# Fitting a nanobody to a TfoX/Sxy family protein

How does a binder grip a surface that mixes charged side chains, exposed backbone and small nonpolar patches? Polar groups that give up water need new partners, while nonpolar patches need a cover of matching shape. This is the problem our nanobody faces on its target, a TfoX/Sxy family protein from Quadrisphaera.

Target sequence: MAPVPADASDERRAQRRLGQELLDEVAADLAALPGSSRRRMFGCEGLFTAGRVVAFVDGDGALVVKLPPDRASDLVAEGTATRVRMGRSPAREWVAVPRAGAADELRPLWAELVRASYDHVSSGAPRPS

Starting nanobody: QVQLVESGGGSVQPGESLRLSCQASGRISSLNVMAWYRQAPGKQRELVARINKVDRAFYGDSAWGRFTISRDNTRNTVYLQMTSLNVEDTAVYYCNGIDIRGGYREYAEDYWGRGTQVTVSS

Every structure and binding outcome here comes from computation rather than measurement. Residues are numbered sequentially along each chain, not by an antibody scheme. Each round edits the parent sequence, meaning the best design so far.

## Round 1: N52L

Claim: the N52L variant and the parent sequence are predicted to bind about equally. True or false?

Result: False; predicted binding is far worse, so N52 stays.

In CDR2, the binder's N52 rests against target E78 and G79 and forms hydrogen bonds with T80 and the E78 backbone. With leucine, the binder cannot be placed reliably. Leucine is similar in size, but its side chain cannot form those bonds, which probably explains the loss.

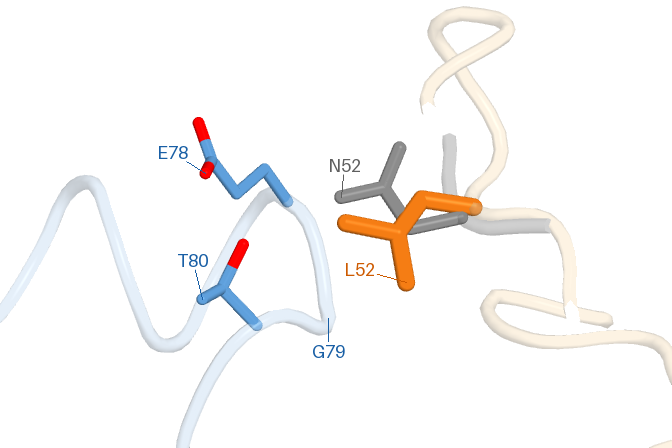
N52L laid onto the parent's pose, with the old side chain gray, the new one orange, and target E78, G79 and T80 blue. These views use one predicted model apiece and draw its polar contacts as dashes; the text goes by what most predictions agree on, which may be fewer bonds.

## Round 2: G103D

Is predicted binding weaker or stronger with G103D?

Result: Much weaker, and the edit is dropped.

The binder's G103, in CDR3, makes a backbone-to-backbone hydrogen bond with target R83. Aspartate might seem a natural partner for arginine, yet the variant finds no convincing binding position. The loop may need glycine's flexibility or small size to approach so closely.

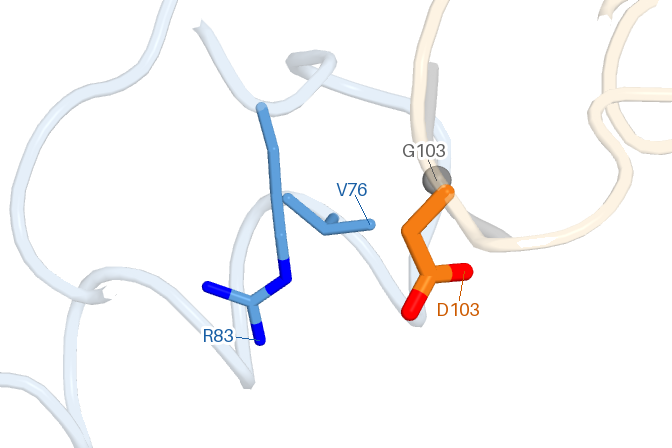
G103D beside target V76 and R83.

## Round 3: R56I

Compared with the parent sequence, does R56I improve predicted binding?

Result: No, it declines, so R56 stays.

The binder's R56, in CDR2, forms a salt bridge with target E78. Isoleucine removes the charge and shortens the reach, either of which could matter. The variant's own contacts are uncertain.

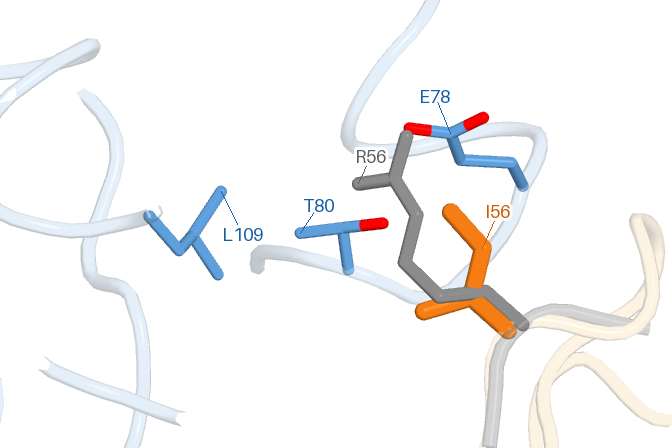
R56I with target E78, T80 and L109.

## Round 4: N32H

Should N32H be included in affinity maturation?

Result: Yes; it is predicted to boost binding and joins the parent sequence.

In CDR1, the binder's N32 only grazes target V76 through G79, whereas H32 settles against G79. A flat ring plausibly suits the backbone that glycine leaves exposed. Binder framework residues R45 and Y94 also gain contact with target P3, so the benefit may not be wholly local.

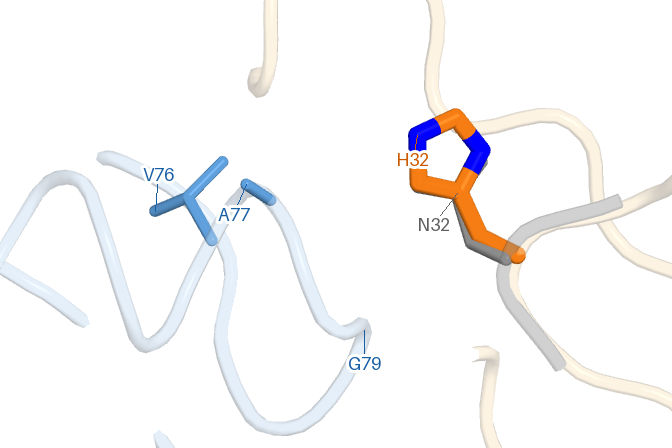
N32H near target V76, A77 and G79.

## Round 5: N52K, K53R, F58Y and G103A

Does a variant with N52K, K53R, F58Y and G103A retain, exceed or fall short of the parent's predicted binding?

Result: It falls far short, and the set is discarded.

In the parent, binder N52 and K53 engage target E78, binder F58 covers target E105, L106 and L109, and binder G103 bonds to target R83. No dependable complex emerges for the variant. Rounds 1 and 2 cast suspicion on replacing N52 and G103, but the effects cannot be separated here.

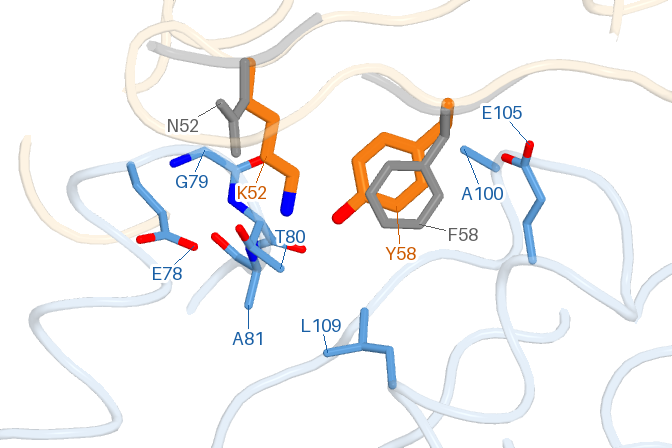
N52K and F58Y laid onto the parent's pose, with target residues including E78, T80, E105 and L109.

## Round 6: F58L

Is F58L neutral as far as predicted binding goes?

Result: Yes, roughly neutral, and the parent keeps F58.

The binder's F58, in CDR2, lies against target helix residues E105, L106 and L109. Leucine keeps the contacts with E105 and L106 but loses L109. Apparently this patch does not require an aromatic ring.

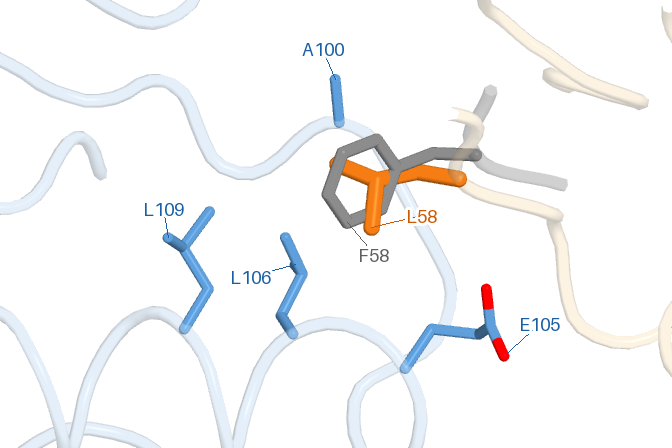
F58L with target A100, E105, L106 and L109.

## Round 7: F58I

Claim: F58I leaves predicted binding about the same. True or false?

Result: False; the variant is predicted to bind better and becomes the parent sequence.

Of phenylalanine's partners on the target, isoleucine keeps only L106, while binder H32 gains contact with target A77. Since leucine brings no gain, shape is a likelier cause than hydrophobicity alone. Isoleucine branches nearer the backbone and may let the binder sit differently.

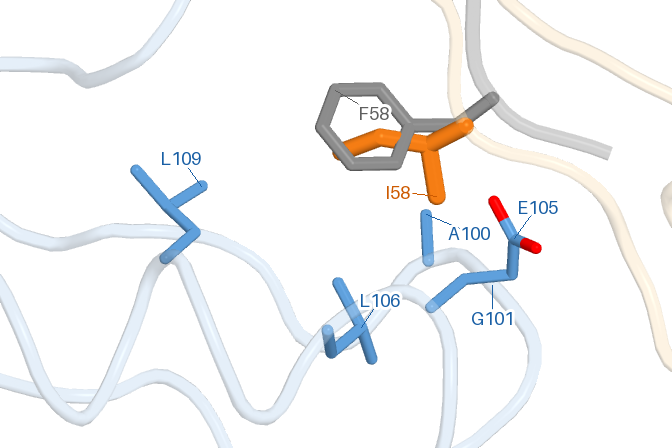
F58I among target A100, G101, E105, L106 and L109.

## Round 8: Y104W

Weaker or stronger: what is predicted for the binder with Y104W?

Result: Weaker, so the parent is unchanged.

The binder's Y104, in CDR3, leans on target R83, and the larger tryptophan also reaches V84 and R85. Elsewhere, binder N52 regains a hydrogen bond to the target's E78 backbone that the current parent lacks, while binder H32 loses target A77. These contacts do not clearly explain the decline.

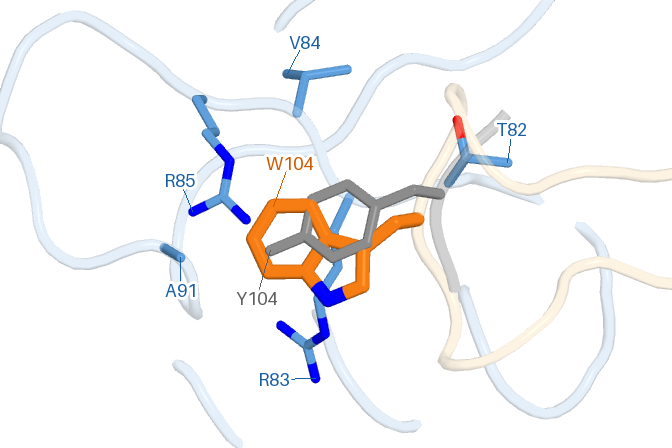
Y104W beside target T82 through R85 and A91.

## Round 9: I100F

Does the I100F version improve on the parent's predicted binding?

Result: No, it declines, and the parent stands.

Both isoleucine and phenylalanine at this CDR3 position touch target T82. The ring adds bulk without finding a new partner, though the contacts alone do not reveal why it fares worse.

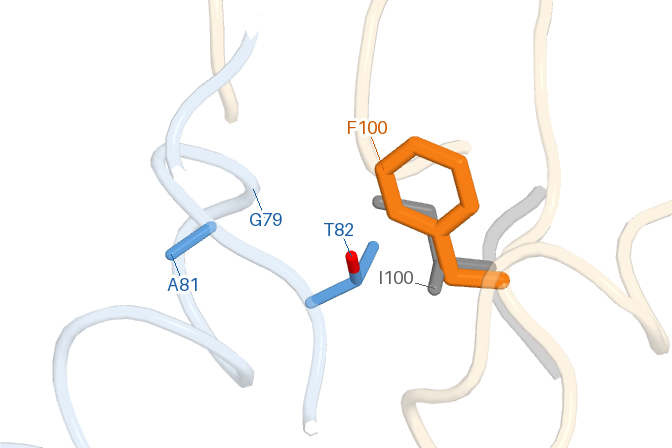
I100F near target G79, A81 and T82.

## Round 10: Y104E

Should Y104E be carried forward?

Result: No; it is predicted to undermine binding severely.

The binder's Y104 lies against target R83, while the glutamate variant has no well-defined fit. Although glutamate complements arginine's charge, that attraction seems a poor substitute for a ring's broad packing surface.

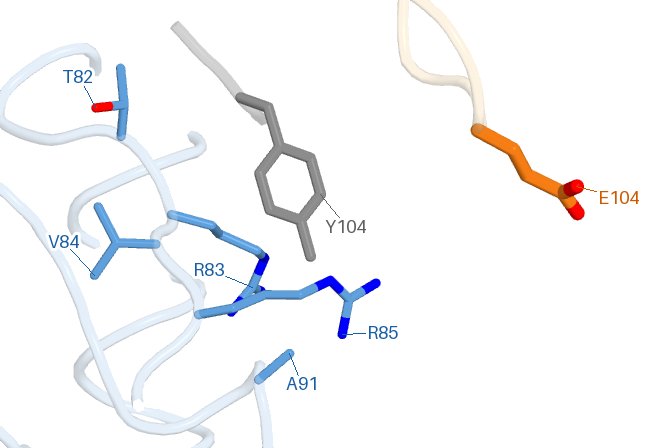
Y104E laid onto the parent's pose, with target T82 through R85 and A91.

## Round 11: R50G, V54L, Y59K and R105I

With R50G, V54L, Y59K and R105I, does predicted binding match, exceed or fall short of the parent's?

Result: It falls far short, and none is kept.

In the parent's CDR2, R50 touches target A100, V54 touches target E78, and Y59 lies against target E105 while its backbone bonds to target A102 and E105. In CDR3, R105 meets target T82 and forms a salt bridge with target D60.

The variant's placement is unresolved. Lost packing, a lost charge pair or crowding could each contribute, and no edit can be singled out.

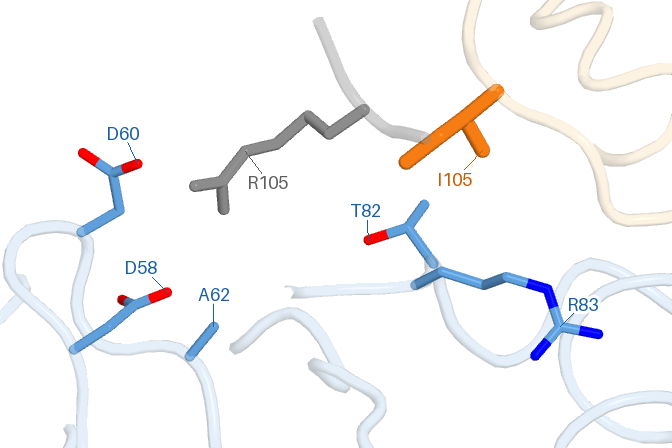
R105I laid onto the parent's pose, with target D58, D60, A62, T82 and R83.

## Round 12: K53R, I100F, G102D and Y104W

Is the combination of K53R, I100F, G102D and Y104W neutral for predicted binding?

Result: No, it is beneficial, and all four enter the parent sequence.

Binder R53 keeps lysine's contacts with target E78 and adds a hydrogen bond to the A77 backbone. Binder F100 now reaches target V76 and G79 as well as T82. Binder W104 extends beyond target R83 to V84, R85 and R92. Neither glycine nor aspartate at binder position 102 makes a lasting contact.

Elsewhere, binder N52 recovers its bond to the target's E78 backbone, and binder R105 gains a backbone bond with target R83 and contact with V84.

Why do I100F and Y104W, each unfavorable alone, fit here? Perhaps the combination reseats CDR3 so that both rings find room, but no single edit can take the credit.

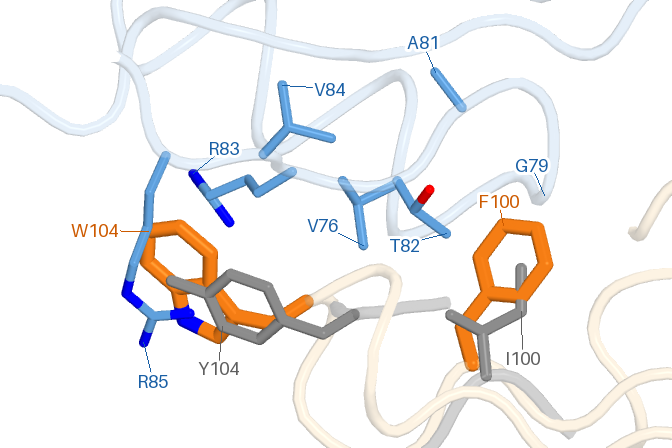
Y104W and I100F with target V76, G79 and A81 through R85.

## Round 13: V54F

Claim: the V54F variant and the parent sequence have similar predicted affinity. True or false?

Result: False; the variant is predicted to bind far worse, so V54 stays.

The binder's V54, in CDR2, sits against target E78. Phenylalanine yields no trustworthy arrangement, possibly because its ring crowds the nearby hydrogen bonds.

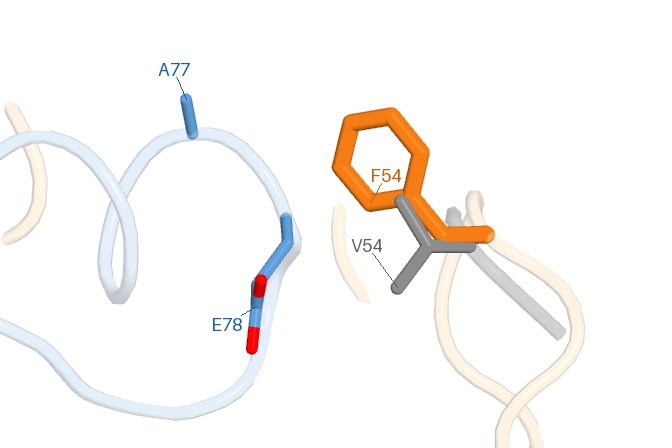
V54F laid onto the parent's pose beside target A77 and E78.

## Round 14: R53M

Does R53M make predicted binding weaker or stronger?

Result: Neither; it is about the same, and R53 remains.

Methionine at this CDR2 position loses the hydrogen bond to target A77 but preserves the packing and backbone bond with E78. This suggests that neither the positive charge nor the A77 bond is essential.

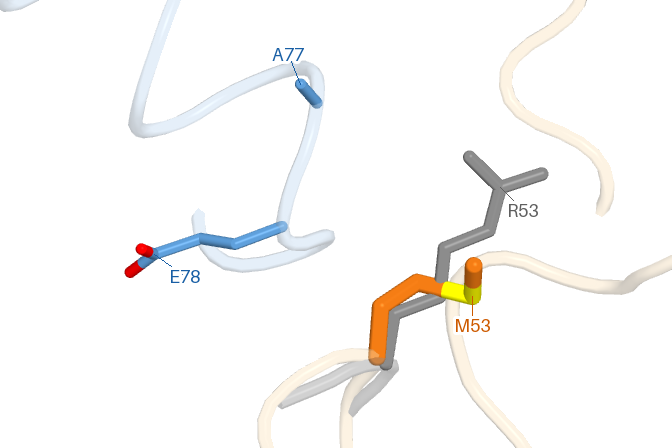
R53M beside target A77 and E78.

## Round 15: N52Q

Compared with the parent sequence, does N52Q improve predicted binding?

Result: No, it declines sharply, and N52 is retained.

The binder's N52 touches target E78 and G79 and bonds to T80 and the E78 backbone. Glutamine offers the same amide one carbon farther out, yet gives no reliable complex. Taken with N52L, this suggests the position needs both polarity and a precise length.

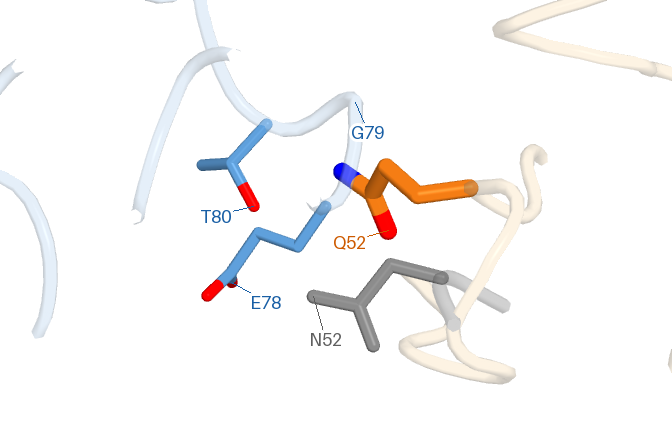
N52Q with target E78, G79 and T80.

## What does this target want from a binder?

The best design comes from round 12 and is predicted to bind far better than the start, with a confidently modelled interface. It carries N32H, K53R, F58I, I100F, G102D and Y104W.

Final sequence: QVQLVESGGGSVQPGESLRLSCQASGRISSLHVMAWYRQAPGKQRELVARINRVDRAIYGDSAWGRFTISRDNTRNTVYLQMTSLNVEDTAVYYCNGIDFRDGWREYAEDYWGRGTQVTVSS

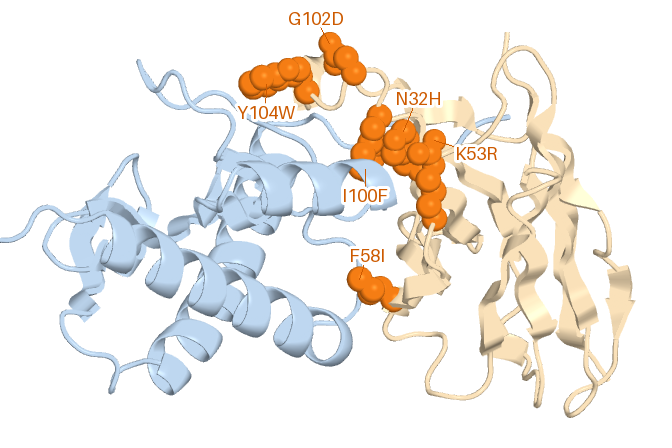
The final complex, with the target pale blue, the binder pale orange and the side chains that differ from the start as orange spheres.

Around target A77 through T80, the predictions favor a close fit: a short amide at binder position 52, a compact valine at 54 and histidine at 32. Binder position 53 bonds through its backbone and accepts methionine as readily as arginine. Arginine is preferred over isoleucine at binder position 56, where it pairs with target E78 at the start and E112 at the end. Against target L106, isoleucine is the favored side chain at binder position 58.

Along target T82 through R85, the predictions favor glycine at binder position 103 and an aromatic ring at 104. In the final model, binder R105 and E106 add salt bridges to target D58 and R85, respectively. The binder's F100 and W104 are favored only in the combination that also includes R53 and D102.

The predictions argue against replacing the binder's N52, putting a bulky ring at 54, or placing acids at 103 or 104 merely because target arginines lie nearby. They also favor judging each edit in context, since a side chain that touches more of the target need not improve predicted binding.